The target was a WbqC-like protein from Rikenellaceae, with this sequence: MTLSTAYLPNIQYITKFLGEERPQIEACENFLKQTFRNRCDIMSANGTLSLTVPIQWNHHEKMPIREVRIDNSSPWQRTHRRALTAAYKSSPYFDHFFPQLEPFLLKNYHHLWELNNDLLRVLLRIFKLDDNLIFTSEYSVNVPNDFRNSISPKPRLRGDDPSFIPPRYYQVFADRIPFAQNLSIVDYLFCEGNKLR

The starting design was a minibinder of 87 residues: MRRRRPLTPEQEARLEELQQEYLRAMKPLKKQLLRLKAELHAELARRGIPRSAEEALEVRNEYHREFAEALRRLDESYDEQVEEVRR

Structure prediction before any mutation:
Amino acid sequence: MTLSTAYLPNIQYITKFLGEERPQIEACENFLKQTFRNRCDIMSANGTLSLTVPIQWNHHEKMPIREVRIDNSSPWQRTHRRALTAAYKSSPYFDHFFPQLEPFLLKNYHHLWELNNDLLRVLLRIFKLDDNLIFTSEYSVNVPNDFRNSISPKPRLRGDDPSFIPPRYYQVFADRIPFAQNLSIVDYLFCEGNKLR
Amino acid sequence: MRRRRPLTPEQEARLEELQQEYLRAMKPLKKQLLRLKAELHAELARRGIPRSAEEALEVRNEYHREFAEALRRLDESYDEQVEEVRR
């Protein structure tokens, strides 16, 4: 089973770590824009909100995923911390778990790869899952159980995943906004806690 | 599983009504959640338990269980009504 890197990955992505087969994270691909590699979806007072880690884009060259640099001229960490606080401060678990994530939204990161891996490790540890990440050593066009591009913000790219049953839980703003499935795992964490299923 | 037929205008209207009823039923549950959170924080302070401690998580789970059960009942009722409309 092969996954891409992902920023604050969605629930579907994290569920891939529940089984006996350990996922491999693709370390040998090029970055693809408009994907969950540098973007996540959370809830907000106005519906679903995307949080994007800005990158130093080079539109003339392919960027190996491990070499993608974050554009720190933008105050993106402060923007993301404020968005998470505004959305989830009243949720059942925010004040317990956000302090464990917040340092990674304060620490200076130069590469997207390192940010995503640090956040994923702490999230897996919070959910009592093995946080020892496994990476591919070479790129292959065809891999078995390939999720590198099917866990996507683009509806047309989403494959059918019968192994994923989206959970239902209390979601912030449920008194005025319909439930949104498969947001960032932080939506689940802050609203329902650290036990999947 | 099976491809569902397009909904009739009457079915669409009924699903919209169910959604509005659900949102209205959620308002008192949100008030309960806010009250339980305040009670939890007061209890942690009374026991001298830091909010980041593992012990705080267990107390937090106890307070959340009451709310989660009420929500589960609401969600089950809503899901049953939606399926009835879609038949």

The site lay mostly on two stretches of the target. One, from Lys89 to Pro99, ran from a loop into a helix and presented the rings of Pro92, Tyr93 and His96 beside the acidic Asp95. The other, a loop from Arg168 to Pro178, offered Tyr170 and the charged Arg168 and Asp175. The binder met them with two helices and a connecting loop. Nothing here was measured experimentally; all structures and binding effects are computational predictions.

For Ala53Leu + Leu71Asp, the predicted outcome was a large loss of affinity against the starting design. Ala53, in the binder's loop, had only grazed target His96, while Leu71 on helix 2 had rested against target Tyr170. The variant could not be placed reliably, so its contacts are unknown. A charge beside that ring or extra bulk in the loop might have been responsible, but the two were not tested separately.

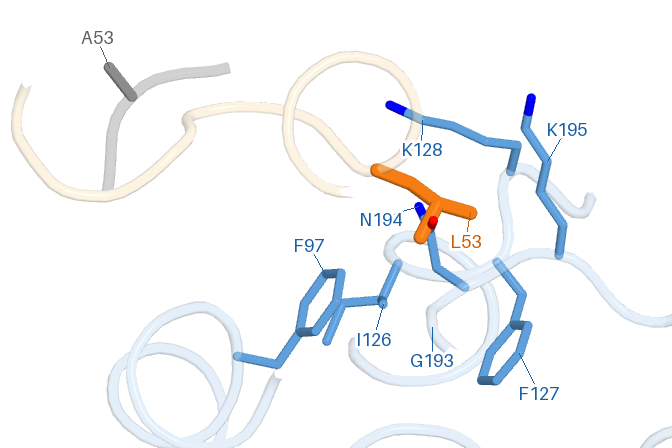
Ala53Leu laid onto the earlier design's pose, with the old side chain in gray, the new one in orange, and target residues including Phe97, Lys128 and Asn194 in blue. Throughout, dashed lines are the polar contacts of just the one model drawn; some don't hold up in repeat predictions, and the text doesn't count them.

Introduced into the starting binder, Arg60Tyr was a large improvement for predicted binding. On helix 2, the arginine had lain against target Tyr93 and His96, hydrogen-bonded to the Pro92 backbone and formed a salt bridge with Asp95. Tyrosine kept the packing and gave up both polar links, while the binder's Arg51 and Ser52 gained contact with target Asp95 and Pro99, respectively. An uncharged side chain may suit this cluster of rings better, letting the binder's loop settle closer. This became the working design.

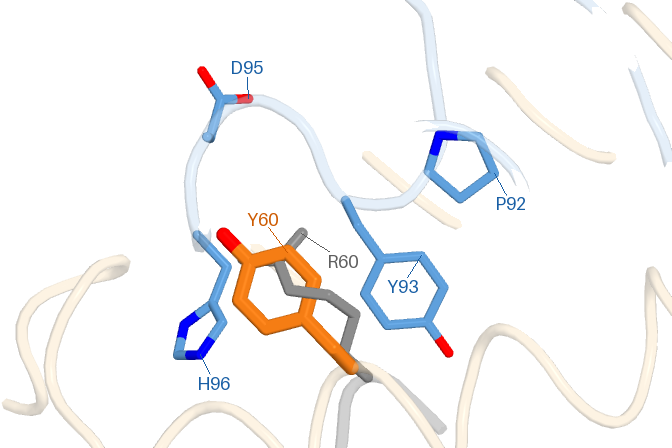
Arg60Tyr beside target Pro92, Tyr93, Asp95 and His96.

With Leu23Phe + His64Phe, the binder was predicted to rank above the working design. On helix 1, Leu23 had touched target Asp175 and Arg176, whereas phenylalanine covered the whole run from Ala174 to Pro178. On helix 2, Phe64 met target Pro92 and Tyr93 as histidine had, but with a less polar ring. Binder Lys37 also gained contact with target Ser90. Either the broader coverage or the greasier ring could explain the gain, and both mutations were carried forward.

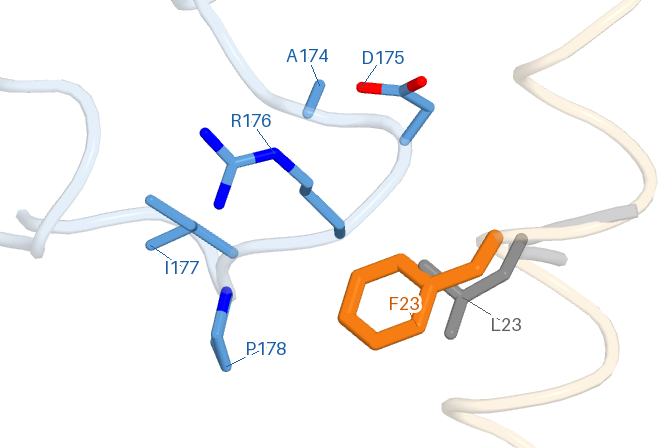
Leu23Phe along the target loop from Ala174 to Pro178.

There was reason to expect that Lys27Tyr + Leu71His made binding neither stronger nor weaker. On helix 1, Lys27 had formed a salt bridge with target Asp175, which tyrosine only brushed. His71 kept leucine's contact with target Tyr170 and added Tyr169, while binder Lys37 lost its hydrogen bond to the target's Lys89 backbone. Gains and losses may have cancelled, or each may have mattered little. Neither mutation was kept.

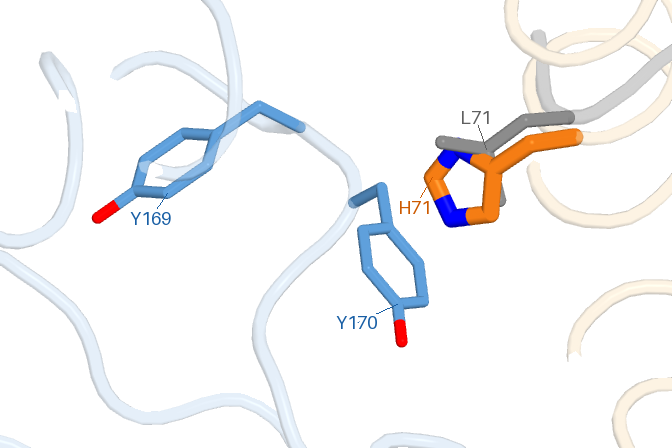
Leu71His next to target Tyr169 and Tyr170.

For Ala53Ser + Asp75Asn, the prediction was essentially unchanged affinity. Serine, small like alanine, stayed at the fringe of target His96. On helix 2, Asn75 still leaned on target Arg168 but lacked the charge for aspartate's salt bridge. Elsewhere, binder His41 replaced Arg51 in packing against target Asp95. The lost bridge may have been dispensable because binder Asp79 also paired with Arg168. The working design stayed as it was.

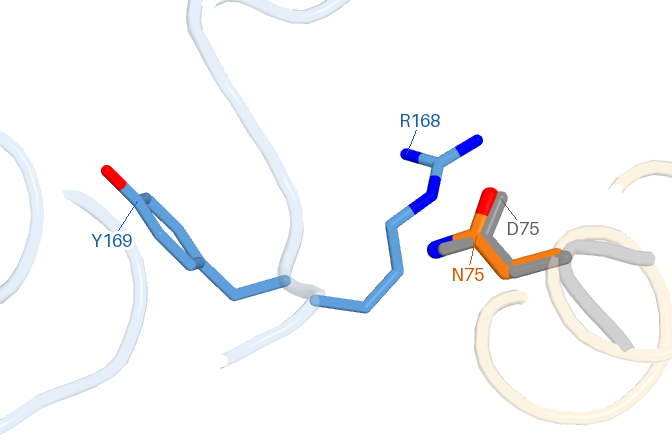
Asp75Asn with target Arg168 and Tyr169.

In the working design, Lys37Arg was a neutral change for modelled binding and was not retained. From helix 1, lysine had donated hydrogen bonds to the target backbone at Lys89 and Ser91. Arginine lost these but preserved the contact with Ser90 and the salt bridge to Asp95. A positive side chain within reach of that acid may have been enough.

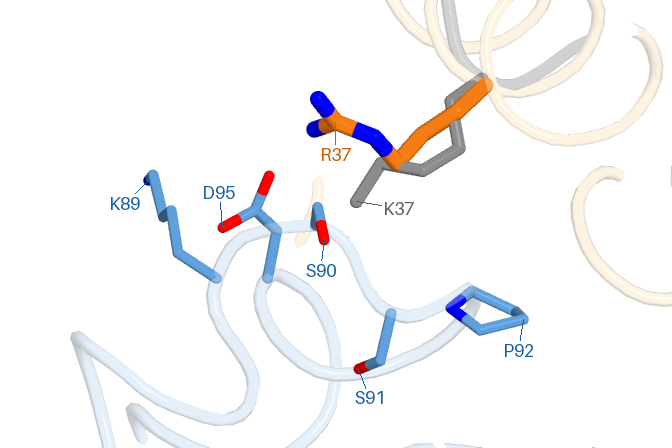
Lys37Arg near target Lys89, Ser90, Ser91, Pro92 and Asp95.

With Phe23Tyr, the binder ranked alongside the working design in predicted affinity. Tyrosine still covered target Ala174 through Ile177 but no longer reached Pro178, and binder Lys30 stopped packing against target Asp175. The aromatic ring shared by the two side chains probably did most of the work, with no evident benefit from the hydroxyl. Phenylalanine stayed.

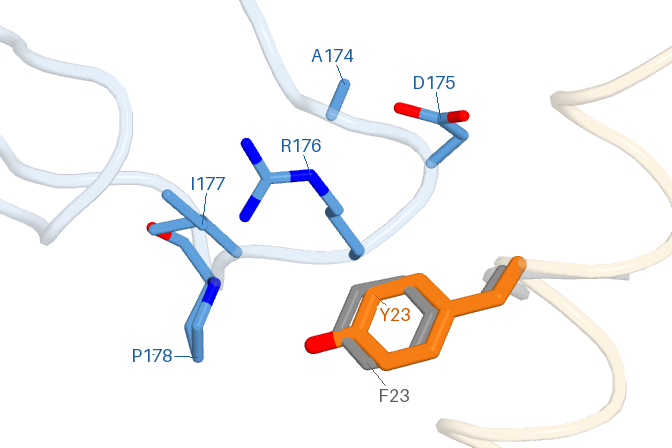
Phe23Tyr beside target Ala174, Asp175, Arg176, Ile177 and Pro178.

Leu34Asp was expected to leave binding about as strong as before. This helix 1 leucine had only skimmed target Ser90, and aspartate made no lasting contact with the target. The salt bridge from binder Lys30 to target Asp175 also disappeared. Position 34 seemed peripheral enough to accept a charge, though the mutation was not taken forward.

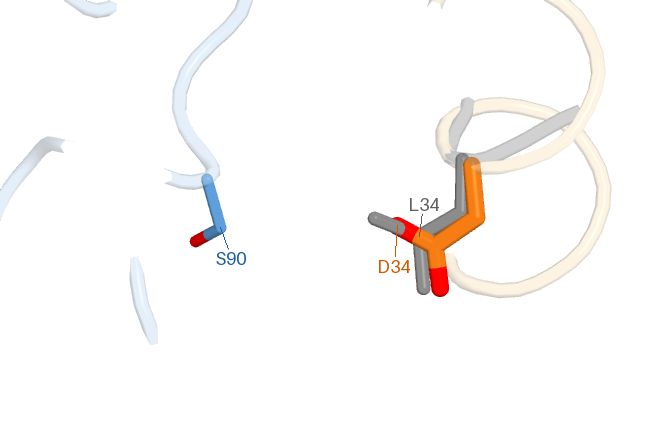
Leu34Asp and target Ser90.

For Tyr78Glu, the computed outcome was a large loss of affinity, and the mutation was dropped. Tyr78, on helix 2, had made only glancing contact with target Arg168, and the variant had no dependable bound arrangement. So slight a contact does not explain the result. The ring may have supported the binder's own fold, or another acid near binder Asp75 and Asp79 may have been unfavorable.

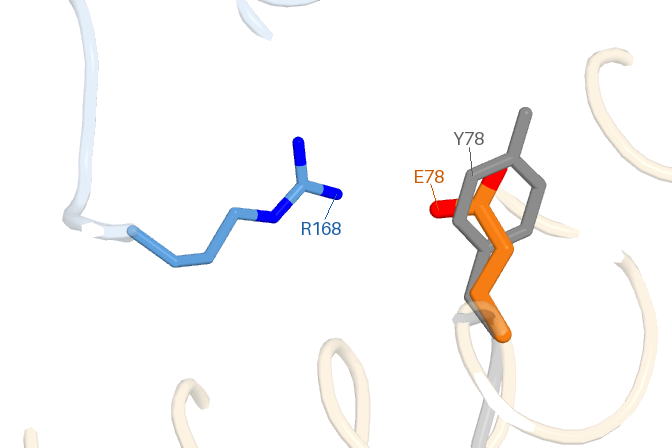
Tyr78Glu laid onto the earlier design's pose, with target Arg168.

Introduced together, Gln19Ile + Leu34His were neutral for predicted binding. Gln19 on helix 1 had rested on target Pro178, whereas isoleucine found no steady partner. His34 brushed target Ser90 much as leucine had. Both positions appeared to lie at the margin of the interface, where side chains can change at little cost, and neither mutation was adopted.

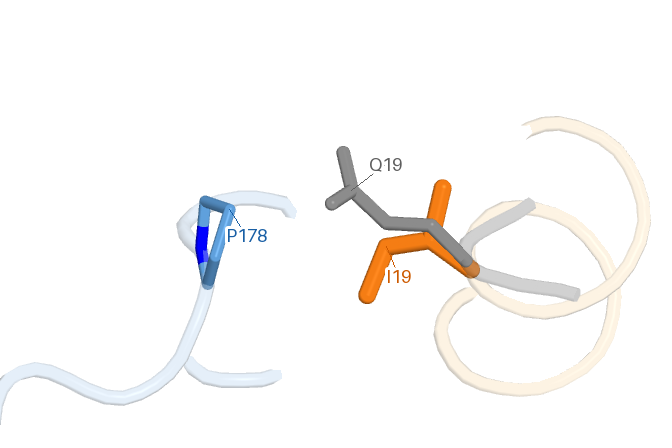
Gln19Ile and target Pro178.

With Asn61Gly + Leu71Tyr, the binder was predicted to rank level with the working design. Glycine removed a hydrogen bond from helix 2 to target Tyr93. Tyr71 lay against target Tyr169 as well as Tyr170 and hydrogen-bonded to the Tyr169 backbone. The binder's Lys30, Lys37 and Arg51 each lost an interaction too, with target Asp175, Lys89 and Asp95, respectively. The larger ring may have offset these losses, but the pair could not establish that, and it was set aside.

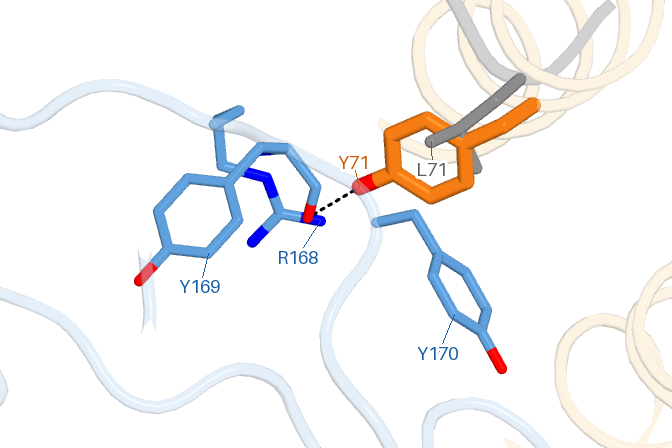
Leu71Tyr beside target Arg168, Tyr169 and Tyr170.

There was reason to expect little change in binding from Phe23Trp + Arg51Lys. Tryptophan spanned target Asp175 to Pro178 but gave up Ala174. In the binder's loop, Lys51 lost arginine's salt bridge to target Asp95 while still touching that residue. It also kept the backbone hydrogen bond to target His96, a link that needs no particular side chain. Both mutations broadly conserved the existing chemistry, which may explain the tie, and neither was kept.

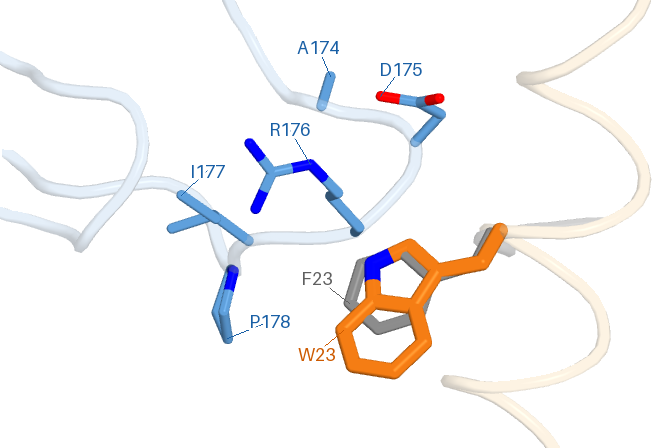
Phe23Trp along target residues Ala174 to Pro178.

For Leu57Ala + Phe64Tyr, the predicted outcome was no clear change in affinity. Leu57 on helix 2 had nestled against target Tyr93, His96 and Phe97, while alanine scarcely reached His96. Tyr64 retained its ring contacts and added a hydrogen bond to the target's Pro92 backbone. Binder Glu54 gained a salt bridge with target Lys128 and binder His41 packed against Asp95, though binder Lys37 lost contact with Ser90. The additions may have compensated for the smaller side chain. The working design was unchanged.

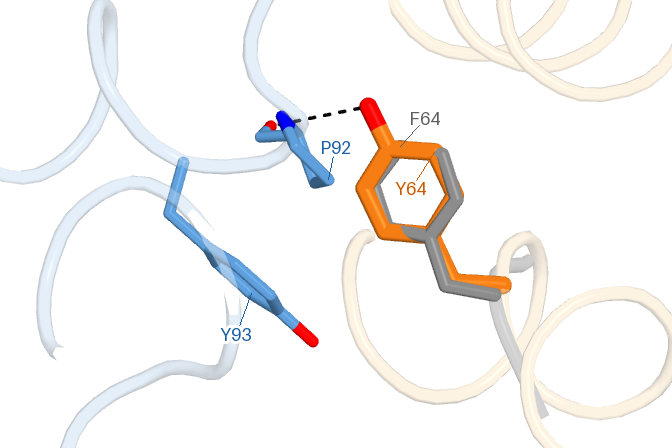
Phe64Tyr with target Pro92 and Tyr93.

Placed in the working design, Lys30Gln was neutral for computed binding. The helix 1 lysine had formed a salt bridge with target Asp175. Glutamine remained against that residue and added packing and a hydrogen bond with target Tyr170. One polar interaction seemed to substitute for another, and lysine was retained.

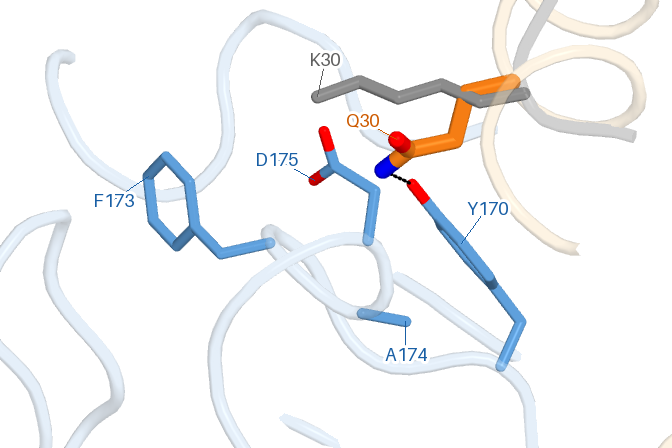
Lys30Gln among target Tyr170, Phe173, Ala174 and Asp175.

With Tyr60Asn + Leu71Ile, the binder's predicted affinity stood about even with that of the working design. Tyr60 had touched target Pro92, Tyr93 and His96, but asparagine reached only Tyr93. Ile71 preserved the contact with target Tyr170. Binder Phe64 lost its packing against Tyr93, and binder Lys37 its hydrogen bond to Lys89. That these losses cost so little suggests the earlier gain at position 60 owed more to removing arginine than to adding a ring, although the second mutation clouds the comparison. Neither was carried forward.

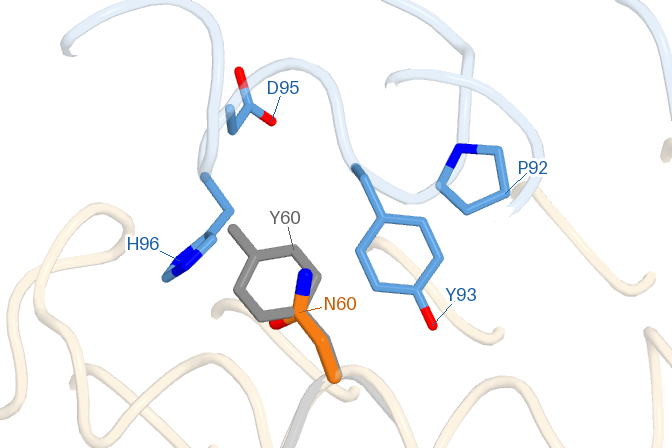
Tyr60Asn beside target Pro92, Tyr93, Asp95 and His96.

The best design overall carried Leu23Phe + Arg60Tyr + His64Phe, had a confidently modelled interface, and ranked far above the start in predicted binding: MRRRRPLTPEQEARLEELQQEYFRAMKPLKKQLLRLKAELHAELARRGIPRSAEEALEVYNEYFREFAEALRRLDESYDEQVEEVRR

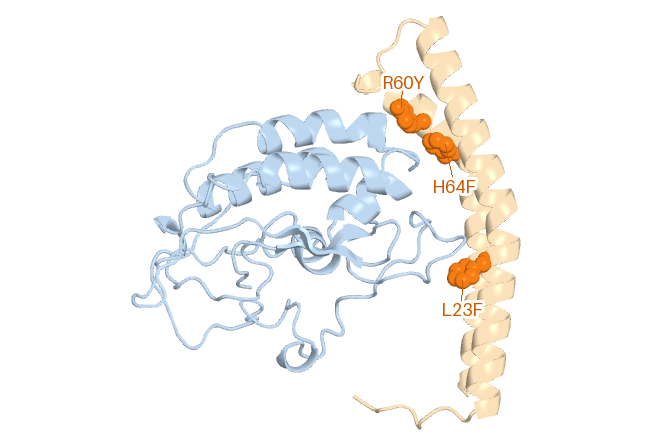
The final complex, with the target in pale blue, the binder in pale orange, and the side chains changed by Leu23Phe + Arg60Tyr + His64Phe as orange spheres.

Against this target, the predictions favor uncharged side chains over the patch formed by Pro92, Tyr93 and His96. Binder position 60 gave the clearest lesson: tyrosine was far better than arginine despite losing a salt bridge, and asparagine held up in a paired change. Phenylalanines at binder positions 23 and 64 helped as a pair. Position 23, covering the target's Ala174 to Pro178 loop, also accepted tyrosine or tryptophan, and position 64 accepted tyrosine. Against target Tyr170, designs with leucine, isoleucine, histidine or tyrosine at binder position 71 fared similarly.

Around this packing, the binder's Lys27 and Lys30 paired with target Asp175, Lys37 and Arg51 with Asp95, and Asp75 and Asp79 with Arg168. Several of these bridges could be lost one at a time with little predicted cost. The predictions argue against arginine at 60, against combining leucine at 53 with aspartate at 71, and against glutamate in place of Tyr78, a residue worth keeping even though it hardly met the target.